A lysine on a surface loop stood out in this site on a DUF2528 family protein from Flavobacteriaceae. The starting nanobody held it with a hydrogen bond, a salt bridge and a proline packed against it. All the structures and binding effects described here were computed, not measured.

Target sequence: MAIKKYTIEYDNWECVIQFNTEKFTEALLNECLNFFVWQYDKKGDLYAEYAKKLAKQVLHLSMDYNKQGIINNFDEEGYPSLKGKDGVKLVSCDTWTFEDDFFTIINAE

Starting nanobody: QLQLVESGGGLVQPGGSLRLSCEASGFTFSDNSMYWYRQAPGKQRELVAFIFSGGRIGYADSVKGRFTISRDNAKNTVYLQMNSLRPEDTAIYYCVTPPDDDDMFGNYWGKGTPVTVSS

Residues are numbered sequentially along each chain, not by an antibody scheme. The lysine was the target's Lys85, met by the binder's Asn32, Asp100 and Pro98. Next door, target Asp86 formed hydrogen bonds with Ser33 and Tyr35 of CDR1, the binder's first recognition loop. In CDR2, Phe50 lay against target Leu28 and Glu31, and Phe52 against target Cys32, Tyr79 and Pro80.

The first mutant carried Asn107Asp in CDR3, where the asparagine only grazed target Lys23. Predicted affinity fell sharply, and no reliable binding pose emerged. An acid near a lysine sounds attractive, and the faint original contact did not explain so large a loss.

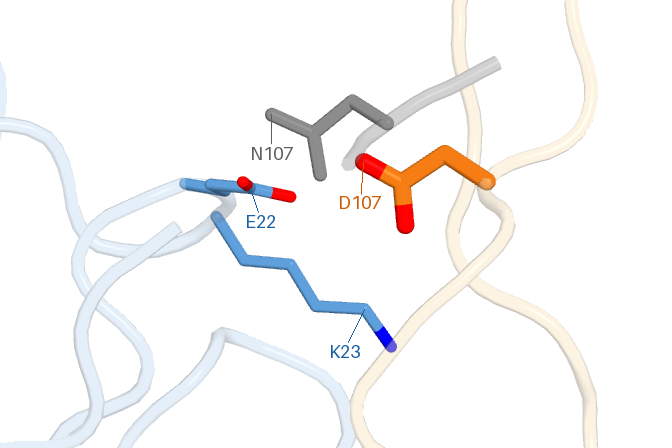
Asn107Asp near target Glu22 and Lys23, with the old side chain in gray, the new one in orange and the target's residues in blue. Here and below, any dashes link polar atoms that lie close in one sampled model; some don't hold up in repeat predictions, and the text doesn't count them.

Next came Phe52Leu in CDR2, with Pro99Asp and Gly106Asp in CDR3. Phe52 had rested on target Cys32, Tyr79 and Pro80, while Pro99 brushed target Lys23 and Lys85, and Gly106 brushed only the former. The predicted effect was strongly negative. This mutant could not be placed on the target with confidence either. Losing the aromatic ring may have hurt, as may adding acids to an already acidic CDR3.

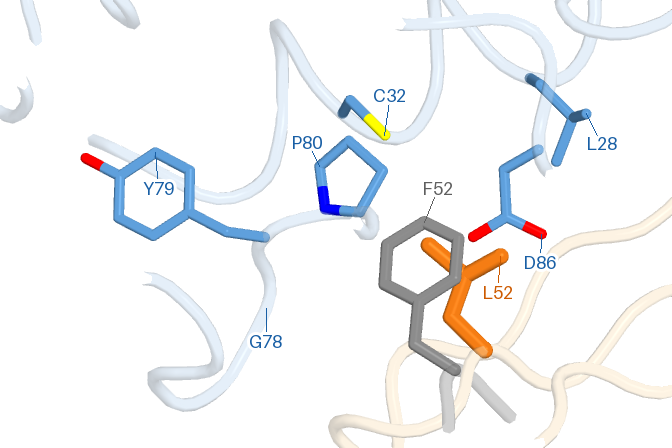
Phe52Leu among target Leu28, Cys32, Tyr79 and Pro80.

Arg56Met replaced a CDR2 arginine that lay against target Phe35 and Gly78. Computed binding went up, and this became the running best. Methionine kept those contacts and added target Glu31 and Cys32, while the backbone of binder Tyr59 gained a hydrogen bond to that glutamate. The arginine had apparently served as packing material, a job that a flexible, uncharged side chain could do without a charge to keep hydrated.

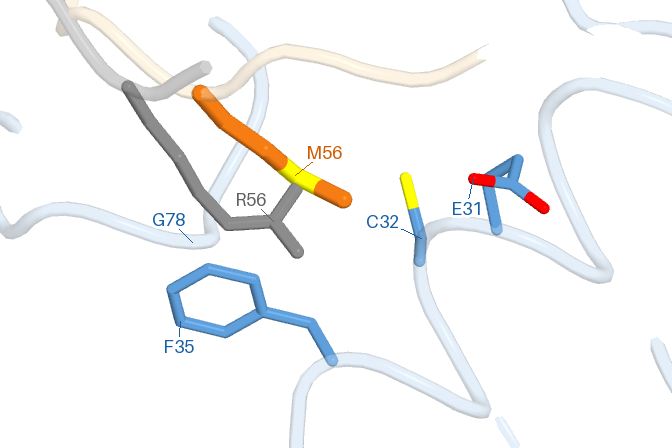
Arg56Met beside target Glu31, Cys32, Phe35 and Gly78.

With Met56 in place, Asn107Asp was tried again, the asparagine still just within reach of target Lys23. Predicted affinity was lower than for the running best, even though the aspartate formed a salt bridge with that lysine. An exposed ion pair may not repay the cost of stripping water from its charges.

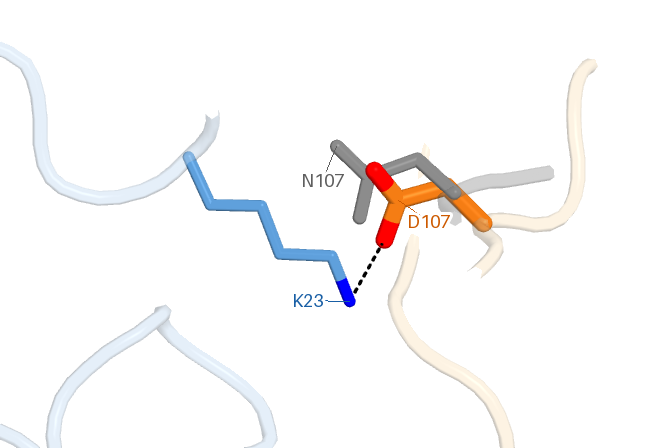
Asn107Asp next to target Lys23.

Another mutant combined Gly54Asn in CDR2 with Phe105Tyr and Gly106Ser in CDR3. Gly54 had skimmed target Glu77, Phe105 had lightly touched target Asn20 and Lys23, and the Gly106 backbone had hydrogen-bonded to that lysine. The modelled interface improved, and all three replacements were carried forward. Asn54 hydrogen-bonded to the target backbone at Glu76 and Tyr79, Tyr105 met target Ile3, and Ser106 preserved the backbone bond. Elsewhere, binder Asp101 gained links to target Lys83 and Lys85, and binder Asp31 a backbone bond to the latter. An amide suits exposed backbone, so Asn54 was a plausible contributor, though its share was not isolated.

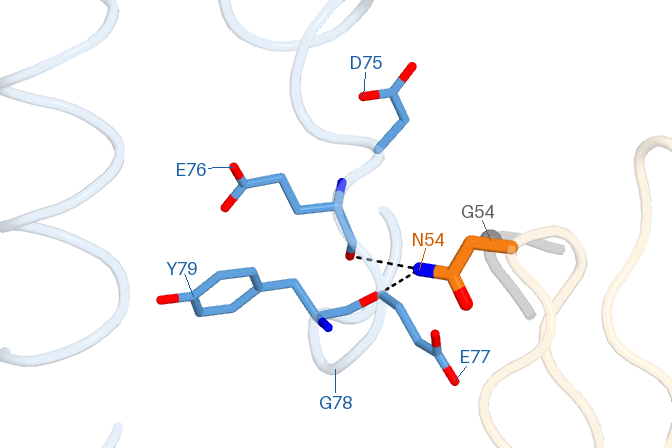
Gly54Asn against the target stretch from Asp75 to Tyr79.

Asn54Gly and Ser106Gly then restored both glycines, accompanied by Asn107Asp. Asn54 had been bonded to the backbone of target Glu76 and Tyr79, and Ser106 to target Lys23, which Asn107 grazed. Predicted affinity fell. Gly54 gave up the hydrogen bonds, Gly106 retained its backbone bond, and Asp107 again paired with the lysine. Since Asn107Asp had been unfavorable alone, the decline could not be pinned on the glycines.

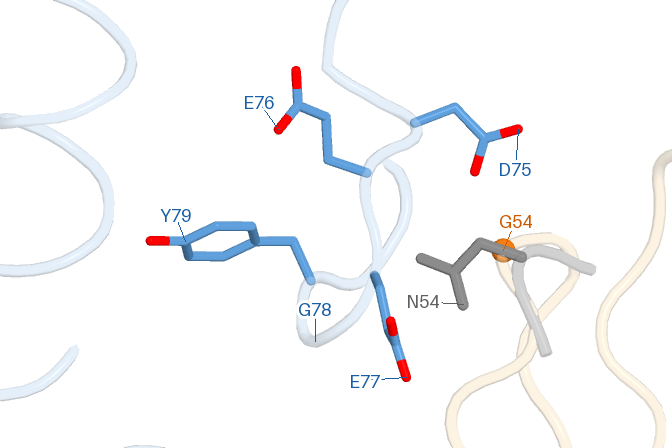
Asn54Gly with target Asp75, Glu76, Glu77, Gly78 and Tyr79.

Asp101Glu lengthened a CDR3 acid that formed salt bridges with target Lys83 and Lys85, plus a backbone-to-backbone hydrogen bond with the latter. Computed binding stayed about level, and the running best kept its aspartate. The glutamate made only glancing contact with target Lys85, which suggested that those impressive-looking interactions were worth little overall.

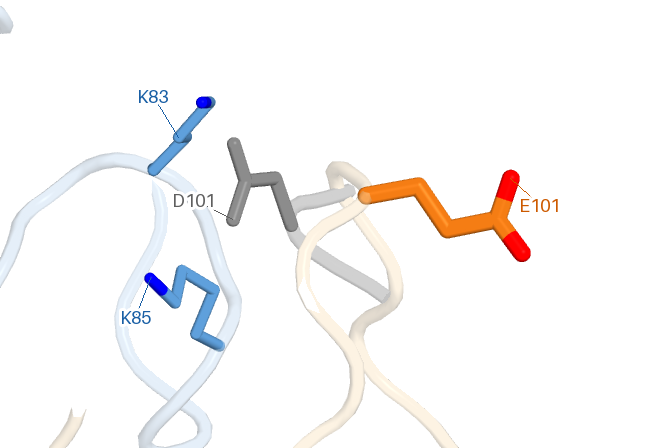
Asp101Glu near target Lys83 and Lys85.

In CDR2, Phe50Leu exchanged the ring that sat on the target helix at Leu28 and Glu31. The modelled interface deteriorated badly. Leucine reached only target Leu28, and other binder residues let go too: Phe52 of target Tyr79, Asn54 of target Glu76, and Tyr59 of target Glu31. The broad ring probably both covered the helix and helped seat the rest of CDR2.

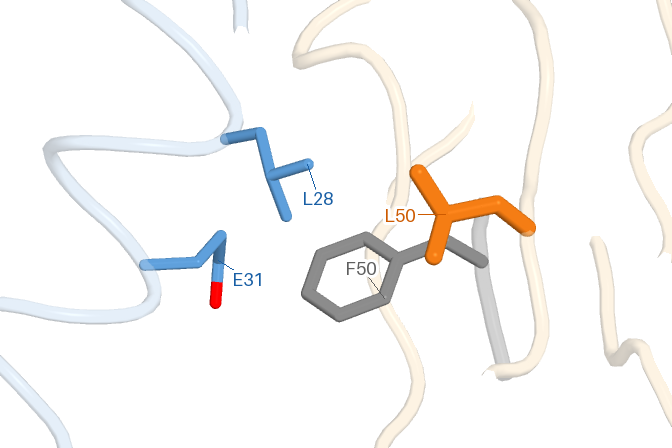
Phe50Leu beside target Leu28 and Glu31.

Asp101Trp put a bulky aromatic in place of the acid that paired with target Lys83 and Lys85. Predicted affinity was essentially unchanged, and the replacement was not kept. Tryptophan found no lasting partner, and binder Asp31 lost its backbone bond to target Lys85. As with glutamate, the position appeared to tolerate losing its contacts.

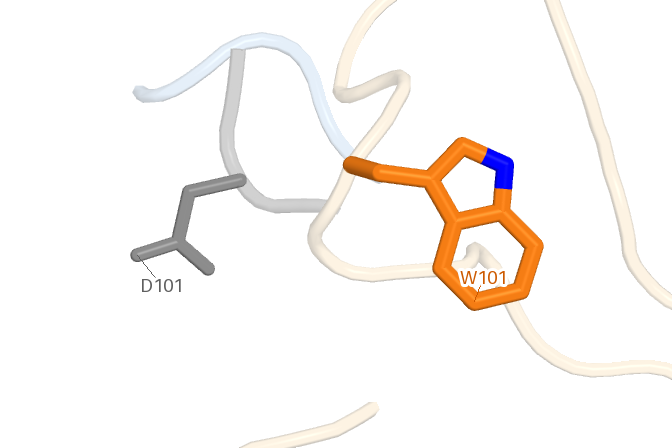
Asp101Trp, with the old binder laid onto the new pose and no target residue close enough to draw.

In CDR1, Tyr35Val changed a residue that leaned on target Leu28 and hydrogen-bonded to target Asp86. Computed binding went down steeply. Valine made no stable contact, and the bond from binder Tyr59 to target Glu31 disappeared. Tyrosine seemed to fit because it offered a ring to the leucine and a hydroxyl to the acid, whereas valine had neither the reach nor the polar tip.

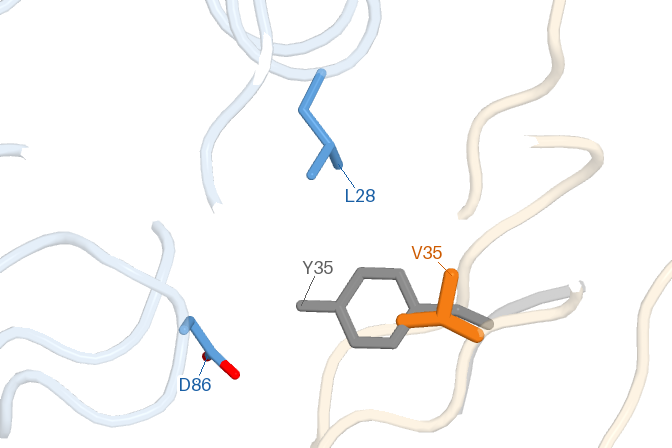
Tyr35Val with target Leu28 and Asp86.

Met34Arg, Phe52Leu and Met104Asp altered all three CDRs at once. Met34 had no regular contact, and Phe52 lay on target Leu28, Cys32, Tyr79 and Pro80. Met104 nestled among target Gln18, Phe19, Asn20, Gly84, Gly87 and Lys89, its backbone bonded to that asparagine. The predicted effect was negative. The binder shifted its pose, leaving Leu52 on target Pro80 and Asp86, Asp104 scarcely touching target Asn20, and Arg34 without a partner. Poorer packing at positions 52 and 104 was a likely cause, though the effects could not be separated.

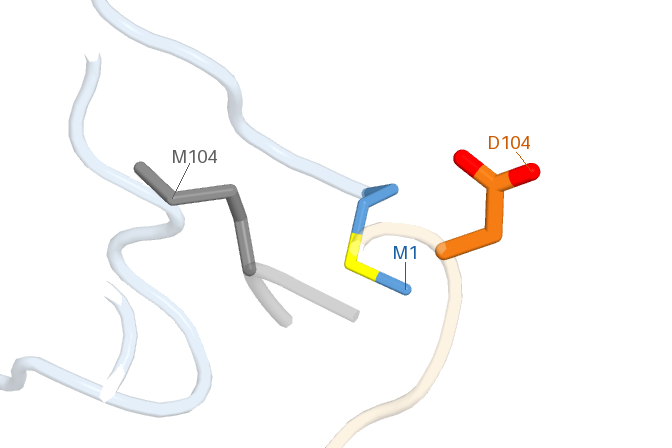
Met104Asp and target Met1, with the old binder laid onto the new pose.

Asp103Gly and Met104Trp changed neighbors in CDR3. Asp103 had bonded to target Lys23 through its backbone, while Met104 occupied the patch around target Phe19, Asn20 and Gly87. Predicted affinity rose, and the pair joined the running best. Both backbone hydrogen bonds survived, and tryptophan covered the methionine's whole footprint while extending to target Ile3 and Val88. Binder Asp100 also regained a salt bridge to target Lys85, and binder Asn107 hydrogen-bonded to target Lys23. The target's glycines may leave room for a broad, flat ring, and Gly103 may have helped the loop adjust.

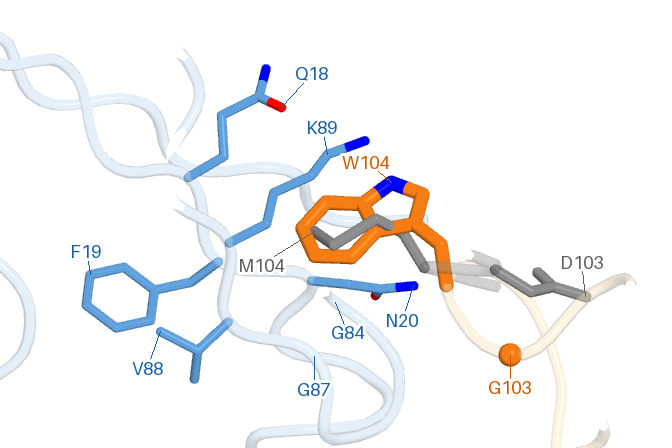
Met104Trp and Asp103Gly with target Gln18 to Asn20, Gly84 and Gly87 to Lys89.

The following mutant paired Asp31Gly, at a CDR1 position now without a steady contact, with Trp104Met, at the residue spread across that patch. Computed binding went down. Methionine returned to its earlier contacts and missed target Ile3 and Val88. This supported a role for the larger ring, although an indirect effect of Gly31 remained possible.

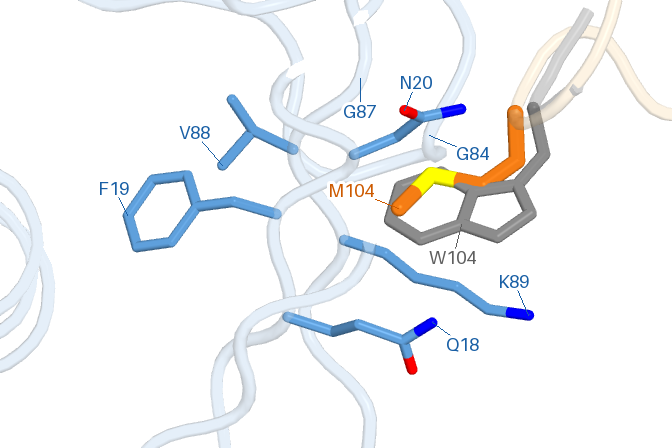
Trp104Met among target Gln18, Phe19, Asn20, Val88 and Lys89.

Phe52Val and Trp104Asp replaced two aromatics, the first lying on target Leu28, Cys32, Tyr79 and Pro80, the second on the patch around target Phe19 and Val88. Predicted affinity was far lower, and no dependable pose was found. Shrinking one nonpolar side chain and turning the other into a small acid presumably removed too much packing.

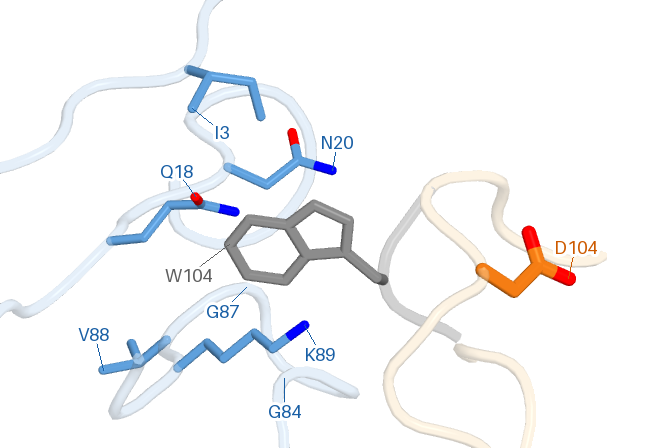
Trp104Asp with target Ile3, Gln18, Asn20, Val88 and Lys89.

Trp104Pro came together with Tyr105Phe. Besides its packing, Trp104 had a backbone bond to target Asn20, while Tyr105 by now only brushed target Asn20 and Lys23. The modelled interface deteriorated severely. Proline held no lasting contact, and binder Gly103 and Ser106 lost their backbone bonds to target Lys23, although Phe105 gained one. Proline lacks a backbone NH and restricts the chain's shape, so it may have disturbed the loop as well as vacating the patch.

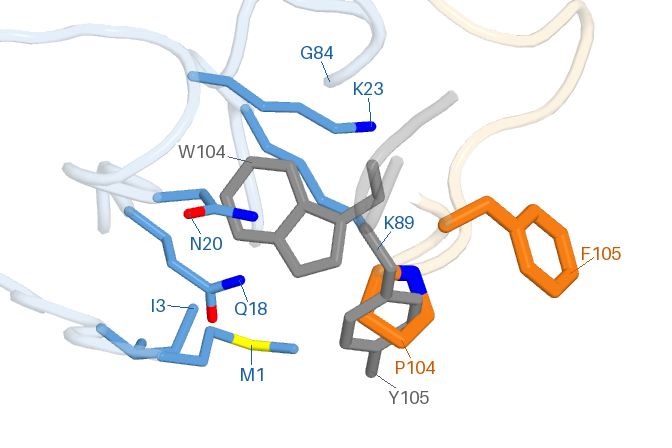
Trp104Pro and Tyr105Phe near target Ile3, Gln18, Asn20, Lys23 and Lys89.

Gly55Asn and Ser106Pro changed a CDR2 glycine that skimmed target Glu77 and a CDR3 serine whose backbone bonded to target Lys23. Predicted affinity fell. Neither new residue stayed in touch with the target. Binder Tyr105 picked up a backbone bond to the lysine, but Gly103 lost its own, and Trp104 slipped off target Ile3. Proline may again have reshaped CDR3, though losing a flexible glycine in CDR2 could also have mattered.

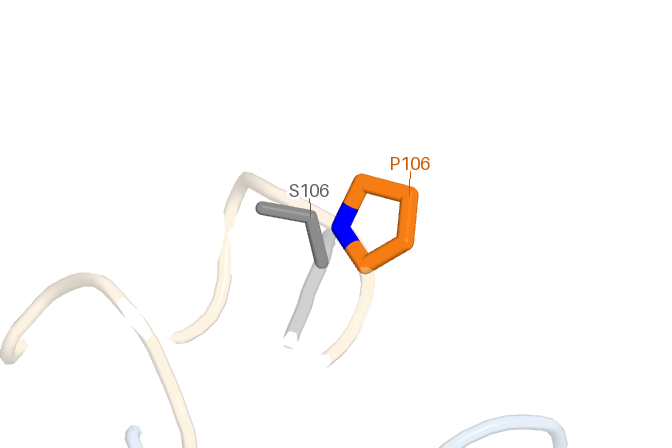
Ser106Pro, with no target residue near enough to draw.

Pro99Ser, Gly103Asp and Trp104Met all lay in CDR3. Pro99 had grazed target Lys85, Gly103 had bonded to target Lys23, and Trp104 had covered its patch out to target Ile3 and Val88. The predicted effect was strongly negative. Ser99 had no stable contact, Asp103 bonded instead to the backbone of target Lys85, and Met104 covered its smaller footprint. Asp103 and Met104 had both belonged to the previous running best, so the size of the drop hinted that Pro99 helped hold the loop's shape.

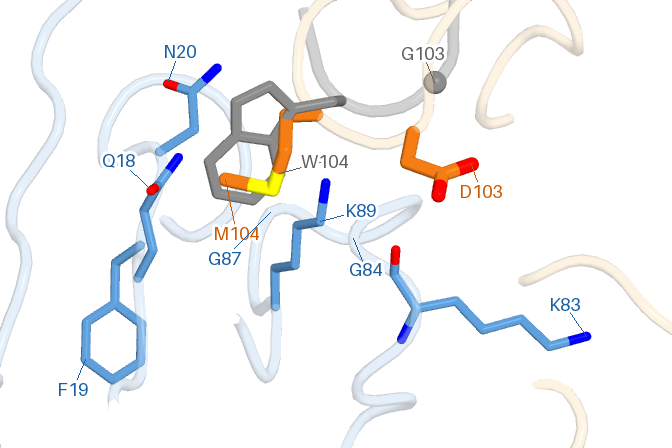
Trp104Met and Gly103Asp with target Gln18 to Asn20, Lys83, Gly84, Gly87 and Lys89.

Tyr59Phe removed the hydroxyl from a CDR2 residue whose backbone hydrogen-bonded to target Glu31. Computed binding hardly moved, and tyrosine stayed. Phenylalanine made the same bond, consistent with a contact that did not need the hydroxyl.

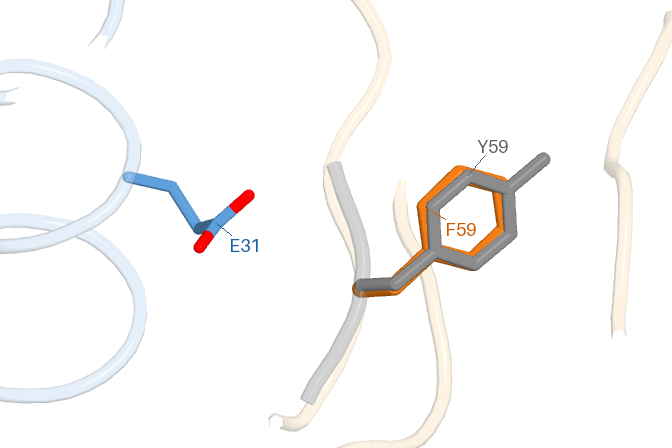
Tyr59Phe beside target Glu31.

The overall best design carried Gly54Asn, Arg56Met, Asp103Gly, Met104Trp, Phe105Tyr and Gly106Ser. Its predicted affinity was far higher than that of the starting nanobody, and its interface was modelled with confidence.

Final nanobody: QLQLVESGGGLVQPGGSLRLSCEASGFTFSDNSMYWYRQAPGKQRELVAFIFSNGMIGYADSVKGRFTISRDNAKNTVYLQMNSLRPEDTAIYYCVTPPDDDGWYSNYWGKGTPVTVSS

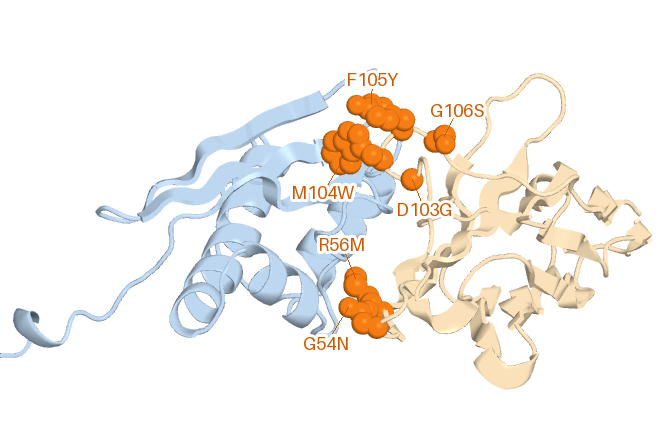
The whole final complex, with the target in pale blue, the binder in pale orange and the side chains that differ from the start as orange spheres.

Taken together, the predictions favored a binder anchored by large, well-fitted side chains. The clearest cases, each tested alone, were Tyr35 spanning target Leu28 and Asp86, Phe50 on the target helix, and methionine over arginine at position 56, beside target Cys32 and Phe35. Combined replacements also pointed to Phe52 against target Tyr79 and Pro80, Trp104 on the strands around target Phe19 and Val88, and Asn54 as a hydrogen-bonding partner for the target's loop backbone.

Around those anchors, the favored designs kept polar contacts with target Lys85 and Asp86 and presented the CDR3 backbone to target Lys23, with small residues at binder positions 103 and 106 in the best one. Binder position 101 tolerated very different side chains, and position 59 could spare its hydroxyl. The predictions argued against shrinking the anchoring aromatics, putting proline at binder positions 104 or 106, or placing aspartate at 104 or 107. For all the lysines around this site, close packing was a better guide to predicted affinity than an extra salt bridge.